Shaping a Minibinder to an AbiEi Family Antitoxin

A tyrosine at the end of a strand offers both an aromatic ring and a hydroxyl group to any partner of this target, a type IV toxin-antitoxin system AbiEi family antitoxin domain-containing protein from Bacillota. Each effect reported here rests on a computed assessment of a predicted structure, and nothing has been measured.

Target sequence: MKKEWHELGLTEISTVYGRPIRLYNAERTLCDIFRQRSKVDADLLNDSMKRYLARKEKNVPQLLRYAEQLRVSTPIRKYVEILL

Starting binder, 93 residues: QSKAERLERLLYQFEFLAGLYQVLYGPDSQSTFQEFRDKFLELIEELEDSDDEDDVIKKMKKLVIEAAKEVAKAFKGSKKSFKKFMKALIEEQ

A model of the two together, with the target as the first chain:
């Protein structure tokens, strides 16, 4: 179950040497931050979501799909509603 | 506990930090964090060939800590609270 989450939102980019390295996209990363919200300063939650939502590249439908799969829909939706 | 579990946690921590860096700086922000990515890849390759896997894993943990410090520089909120969270997260993992 949790191992299935490992691949969710995982993407690749090339290094300067042409080798790929993996990272989570912004939508998965925000969900991970919210899964740890009891251990995270509210400033990090707010700042991360504000920066994300200000970007042209944002994909709110995907964010919400990941939030449901990672079981953080309620807190994510509340922040999206407040900040949009 | 196991070497495999320790490595999986380090991979997750680094992948999370790379993603967080992207969230804080934006999708075009590879220049400063790129050195950490290159070094981490080199350590993964070294691990495959190393006779002393524990030493390589220790180097990987040290690199994750330094990457977390770099991410903390981008944070606009309470940097002390952010650093405390990241330190606790890394040390607990």
């Amino acid at each position: 179950m949790k191992k299935e989450w490992h691949e969710l939102g995982l993407t690749e980019i090339s290094t300067v040497y042409g080798r790929p390295i993996r990272l989570y996209n912004a939508e998965r990363t925000l969900c991970d931050i919210f899964r740890q919200r009891s251990k995270v300063d509210a400033d990090l939650l707010n700042d991360s979501m504000k920066r994300y939502l200000a970007r042209k590249e944002k994909n709110v439908p995907q964010l919400l799909r990941y939030a449901e799969q990672l079981r953080v829909s309620t807190p994510i939706r509340k922040y999206v509603e407040i900040l949009l | 506990q196991s070497k495999a579990e320790r490595l999986e946690r380090l991979l997750y921590q680094f992948e999370f930090l790379a993603g967080l860096y992207q969230v804080l700086y934006g999708p075009d922000s590879q220049s400063t964090f790129q050195e950490f990515r290159d070094k981490f890849l080199e350590l993964i390759e070294e691990l495959e060939d190393s006779d002393d896997e524990d030493d390589v894993i220790k180097k990987m943990k040290k690199l994750v800590i330094e990457a977390a410090k770099e991410v903390a520089k981008a944070f606009k909120g309470s940097k002390k609270s952010f650093k405390k969270f990241m330190k606790a997260l890394i040390e607990e993992q």

That tyrosine is the target's Y24, and binder residues Y12 and E15 lie against it. The binder's first helix continues across the target's helices, its second meets the strands, and its third and fourth reach the surface around target L44. This is the initial working design.

The first design changes E to I at position 15, R to V at 37, F to D at 75 and K to P at 76. Predicted binding is essentially unchanged. I15 adds contact with target L23, and V37 still meets target I21. Position 76 no longer holds a positive charge near target R51, but D75 puts a negative one beside target D47, so gains and losses may cancel.

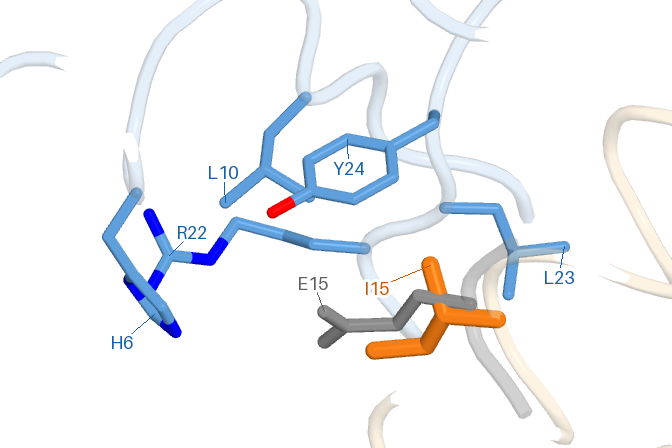
E to I at position 15 near target L23 and Y24, with the old side chain gray, the new one orange and target residues blue. Each close-up shows one of several predicted models, with close polar atoms joined by dashes; only those that persist from model to model count as bonds in the text.

Substituting E to V at position 15, F to R at 16, V to D at 23 and Q to F at 30 is predicted to weaken binding. No reliable pose emerges. Charges replace two hydrophobic side chains that covered target T29, a plausible cost, though no substitution is tested alone.

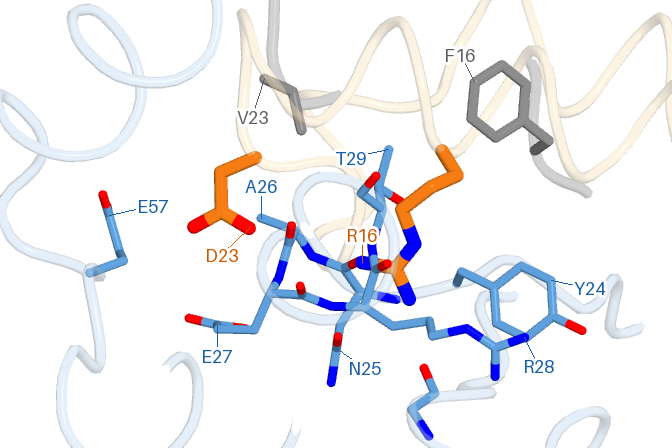
F to R at position 16 and V to D at 23, overlaid on the earlier pose near target A26 and T29.

Next come E to L at position 15, L to P at 24, Q to M at 30 and D to E at 38. These are predicted to weaken binding, and the binder's placement becomes uncertain. Proline may distort the helix where the backbone of binder L24 hydrogen bonds to target R51.

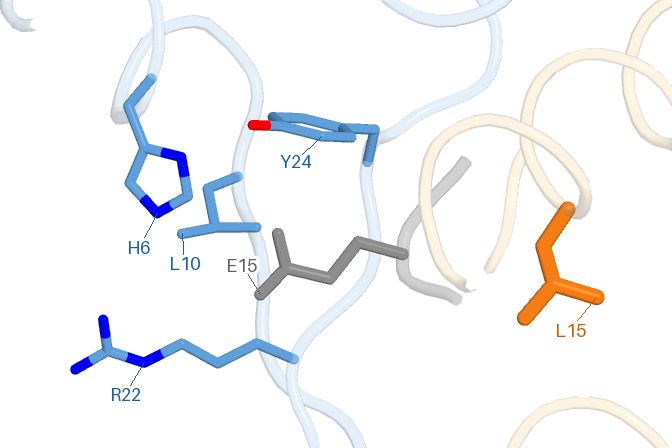
E to L at position 15, overlaid on the earlier pose near target R22 and Y24.

A single substitution, F to M at position 82, leaves predicted binding about level. The flexible methionine reaches target L44, which the phenylalanine did not consistently touch, but the contact brings no evident benefit.

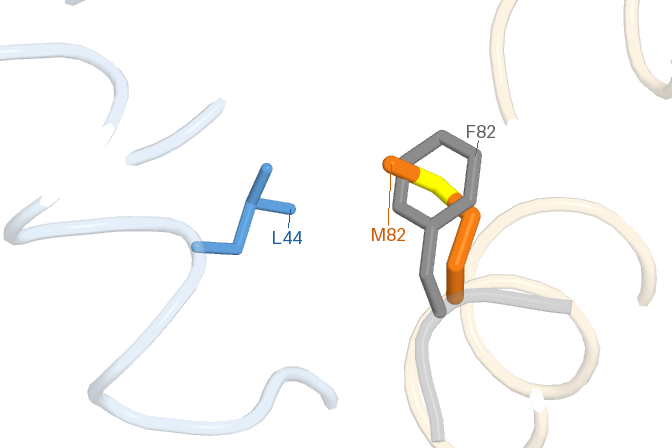
F to M at position 82 beside target L44.

Together, L to Y at position 20, V to S at 23, E to T at 45 and F to Y at 75 are predicted to weaken binding. The model cannot place this binder with confidence. Serine may be a poor replacement for the valine that covered target A26, T29 and S48, although the other substitutions could also contribute.

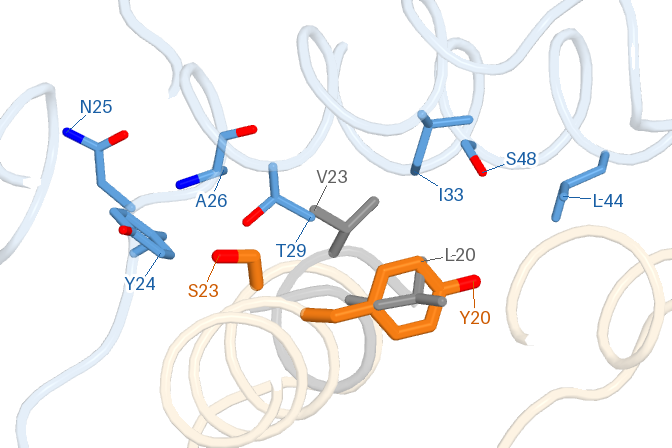
V to S at position 23 and L to Y at 20 near target A26, T29 and I33.

With E to Q at position 15, Q to E at 30, A to S at 74 and K to E at 76, predicted binding holds steady. Q15 hydrogen bonds to the backbone of target R22, while S74 adds a hydrogen bond and E76 a salt bridge to target R51. Such bonds may gain little because they replace bonds to water.

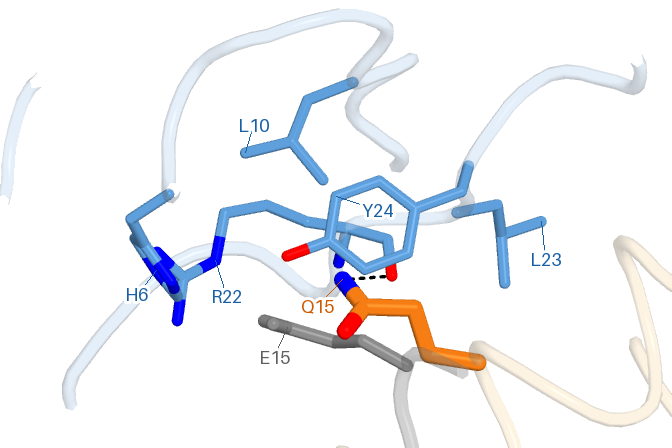
E to Q at position 15 beside target R22 and Y24.

Another design combines L to K at position 24, Y to R at 25, F to Y at 82 and F to Y at 85. It is predicted to weaken binding sharply and has no dependable pose. Two new positive charges near target R51 may be repelled, and a hydroxyl at binder position 85 may sit poorly against target V40.

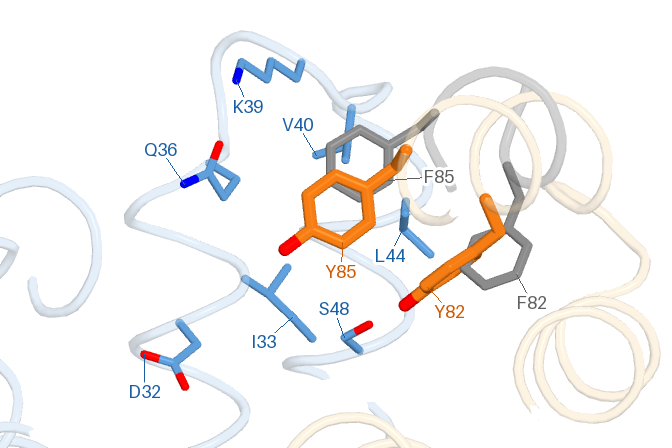
F to Y at positions 85 and 82 near target Q36, V40 and L44.

Changing Y to F at position 12, R to L at 37, L to Y at 41 and K to S at 76 makes little predicted difference. F12 loses the hydrogen bond to target D32 but stays against Y24. Elsewhere on the target, L37 keeps contact with I21, Y41 reaches R19 and I21, and S76 hydrogen bonds to D47, possibly compensating.

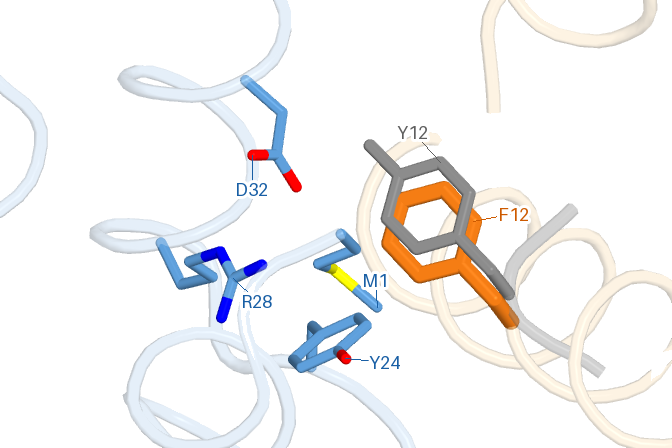
Y to F at position 12 among target M1, Y24 and D32.

P to A at position 27 is likewise predicted to be neutral. This loop residue nearly loses touch with target E57, suggesting that the contact matters little. The starting sequence remains the working design.

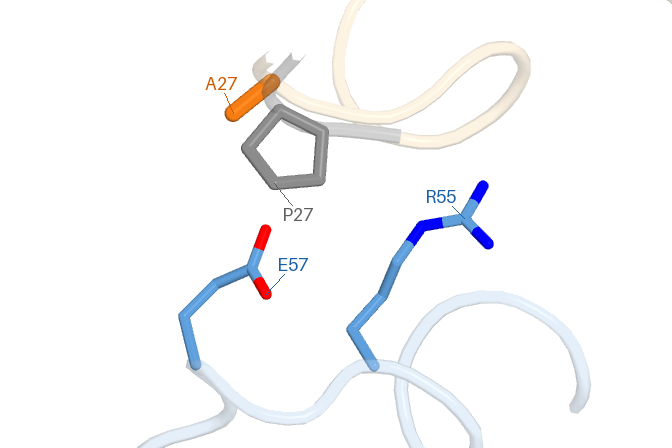
P to A at position 27 near target R55 and E57.

The combination of E to D at position 15, F to L at 75, G to L at 77 and F to R at 85 is predicted to weaken binding greatly. No convincing complex forms in the model. Arginine brings charge where a ring lay against target Q36 and V40, and losing the glycine may strain the binder's loop.

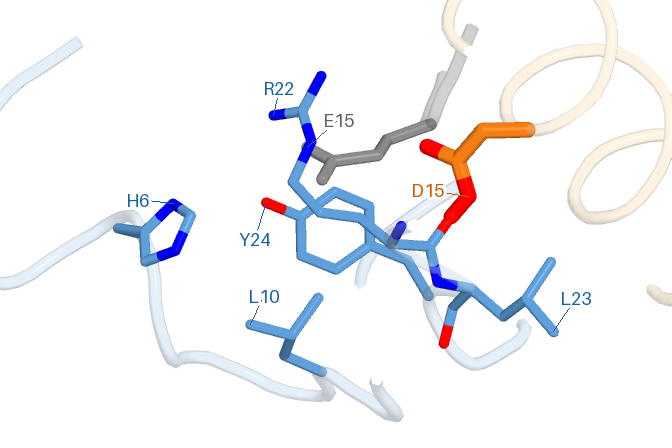
E to D at position 15 near target R22 and Y24.

On its own, F to L at position 16 is predicted to strengthen binding greatly. The phenylalanine lay against target T29, D32 and I33, yet the leucine has no consistent partner. Instead, binder E15 leaves target Y24 to pair with R19, while binder L11 and F14 reach target R19 and I21, respectively. The contacts do not fully explain the gain, but removing a bulky ring may let the helix settle differently. This becomes the working design.

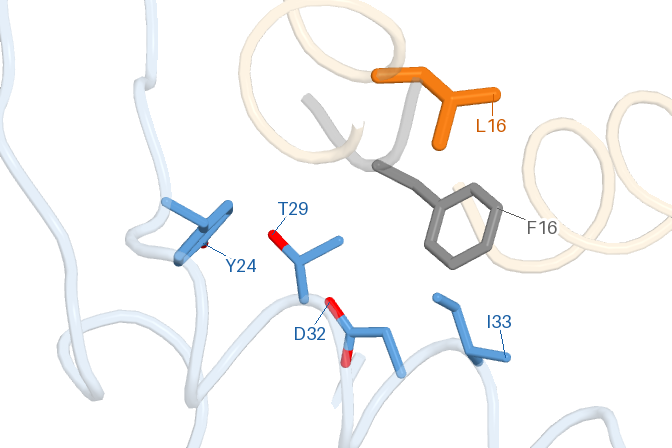
F to L at position 16 near target T29, D32 and I33.

Adding E to Y at position 15, A to G at 18, P to I at 27 and V to I at 64 is predicted to strengthen binding further. The pose shifts, and position 15 trades salt bridges with target R19 and R22 for broad contact with H6, L10, R22, L23 and Y24. It also hydrogen bonds to R22 and, backbone to backbone, to Y24. Binder L16 now meets target Y24, and I27 meets target R55. The tyrosine is a plausible contributor, but the gain belongs to the set, and all four substitutions carry forward.

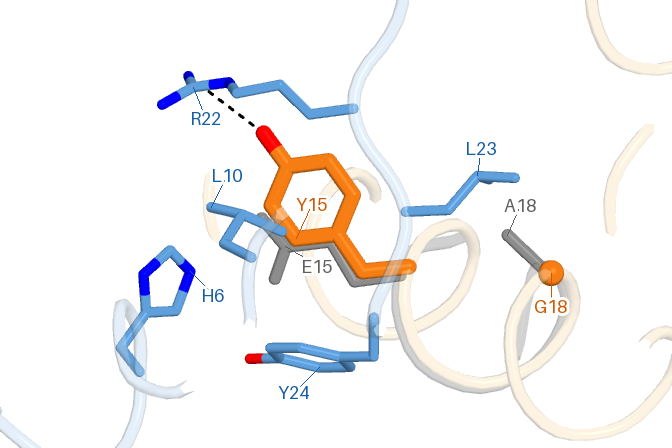
E to Y at position 15 and A to G at 18 near target L10, L23 and Y24, with the old binder overlaid on the new pose.

A to N at position 88 is predicted to weaken binding. Asparagine gains a hydrogen bond to target Q36 but loses alanine's contact with K39, and binder L24 parts from target L44. A small nonpolar side chain may let this helix sit more snugly.

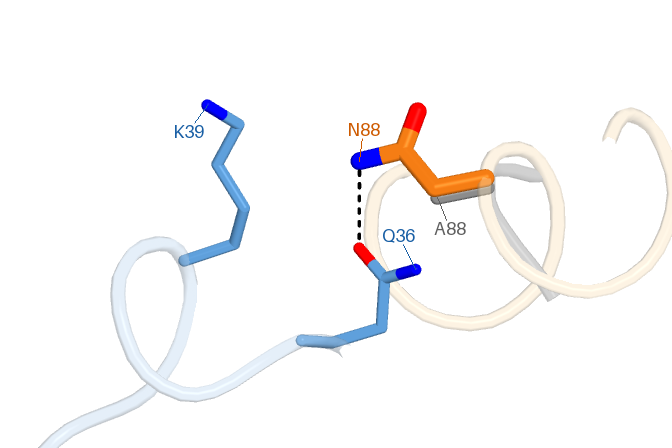
A to N at position 88 beside target Q36 and K39.

A design with G to W at position 18, I to R at 27, Q to W at 34 and R to L at 37 is predicted to weaken binding substantially. Both tryptophans touch target I13, but binder Y12 and Y15 lose target H6, and binder F14 loses target I21. The large rings may displace the binder, so new contacts come at the expense of old ones.

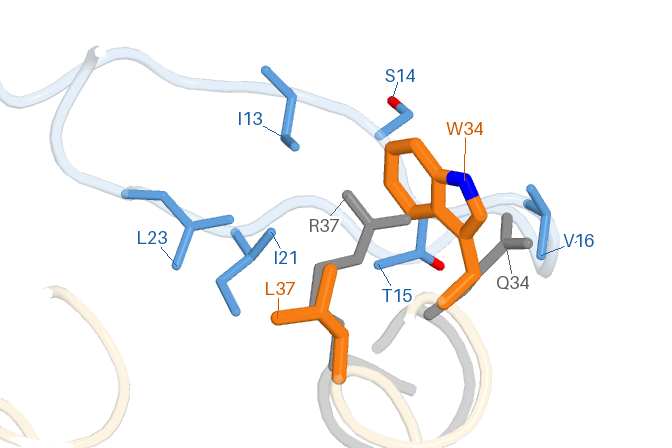
R to L at position 37 and Q to W at 34 near target I13, T15 and L23.

Taken alone, Y to H at position 15 is predicted to weaken binding. The smaller, more polar ring still meets target L10, R22 and Y24, but loses H6, L23 and the backbone hydrogen bond to Y24. This supports the inference that tyrosine's reach matters in this pose.

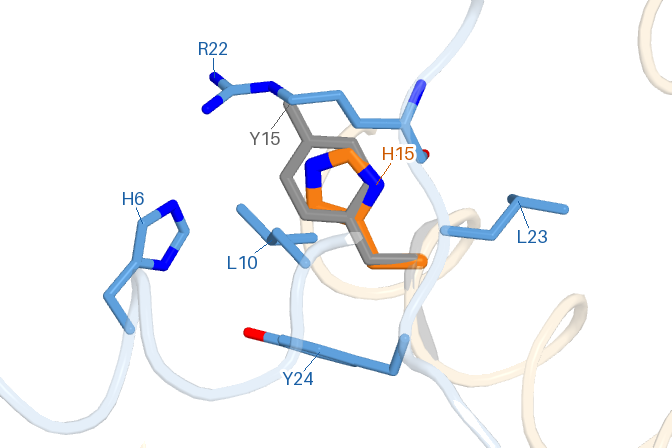
Y to H at position 15 among target H6, L10, R22, L23 and Y24.

The substitutions Q to V at position 22, Q to L at 30, E to K at 48 and K to Q at 79 are predicted to strengthen binding. Where Q30 had no stable partner, L30 lies on target I13, I21 and L23, a hydrophobic patch well suited to leucine. V22 gives up glutamine's side-chain hydrogen bonds but keeps a backbone bond to target R55, while K48 and Q79 make no lasting target contact. As the pose shifts, binder Y12 hydrogen bonds to target D32 and L16 reaches target T29. No substitution can take sole credit, and all four enter the working design.

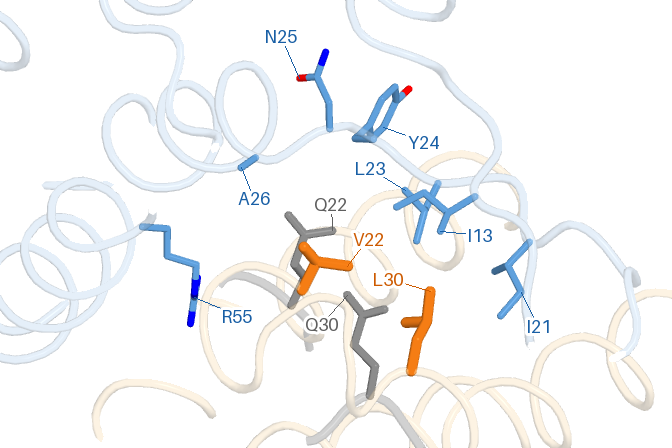
Q to V at position 22 and Q to L at 30 near target I13, I21, L23 and R55.

E to H at position 8, G to I at 19, R to Y at 37 and F to L at 75 are predicted to weaken binding severely, leaving the pose unresolved. Isoleucine may crowd the space beside target Y24 and T29, and tyrosine may not reproduce arginine's hydrogen bond to the backbone of target P20. The cause cannot be isolated.

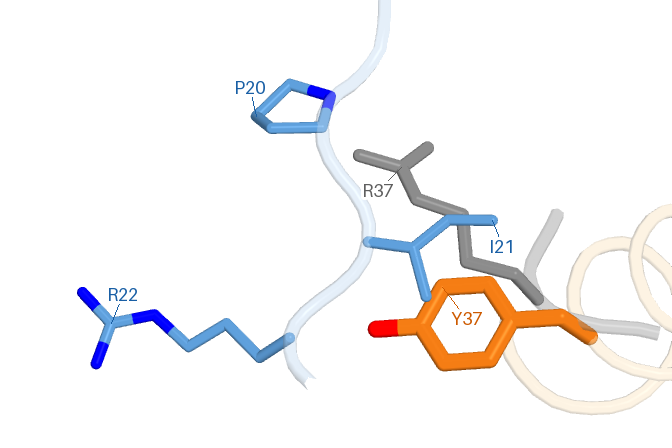
R to Y at position 37 beside target P20, I21 and R22.

The best design overall is therefore the one that introduces V22, L30, K48 and Q79 while retaining Y15, L16, G18, I27 and I64. Its interface is modelled with confidence, and it is predicted to bind far more strongly than the start.

Final sequence: QSKAERLERLLYQFYLLGGLYVVLYGIDSLSTFQEFRDKFLELIEELKDSDDEDDVIKKMKKLIIEAAKEVAKAFKGSQKSFKKFMKALIEEQ

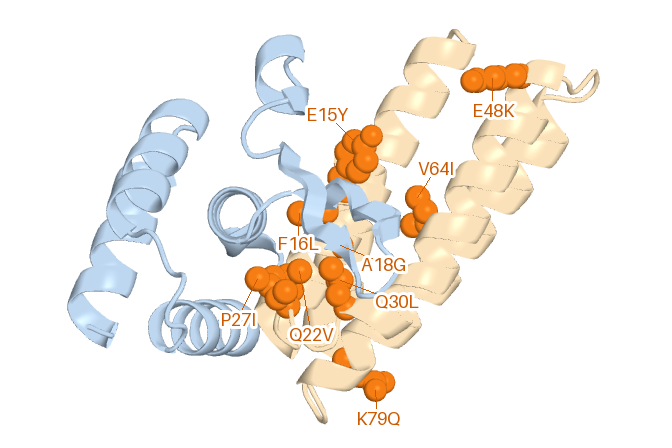
The final complex, with the target pale blue, the binder pale orange and side chains that differ from the start shown as orange spheres.

The predictions favor a binder that surrounds target Y24, with tyrosine rather than histidine at position 15, leucine rather than phenylalanine at 16, and an aromatic ring at 12. The favored design also covers the target's strand patch of I13, I21 and L23 with L30, and its helical surface with hydrophobic L20, V23, F75 and F85, although these choices are not tested singly. The binder's backbone at positions 22 to 24 hydrogen bonds to target R51 and R55, and alanine is preferred to asparagine at 88.

Judging from combined substitutions, the predictions disfavor charge at binder positions 16, 23, 24 and 85, proline at 24, and bulky side chains at 18, 19 and 34. Extra polar bonds around target R51 bring no clear predicted gain, so a close hydrophobic fit appears to be the better guide.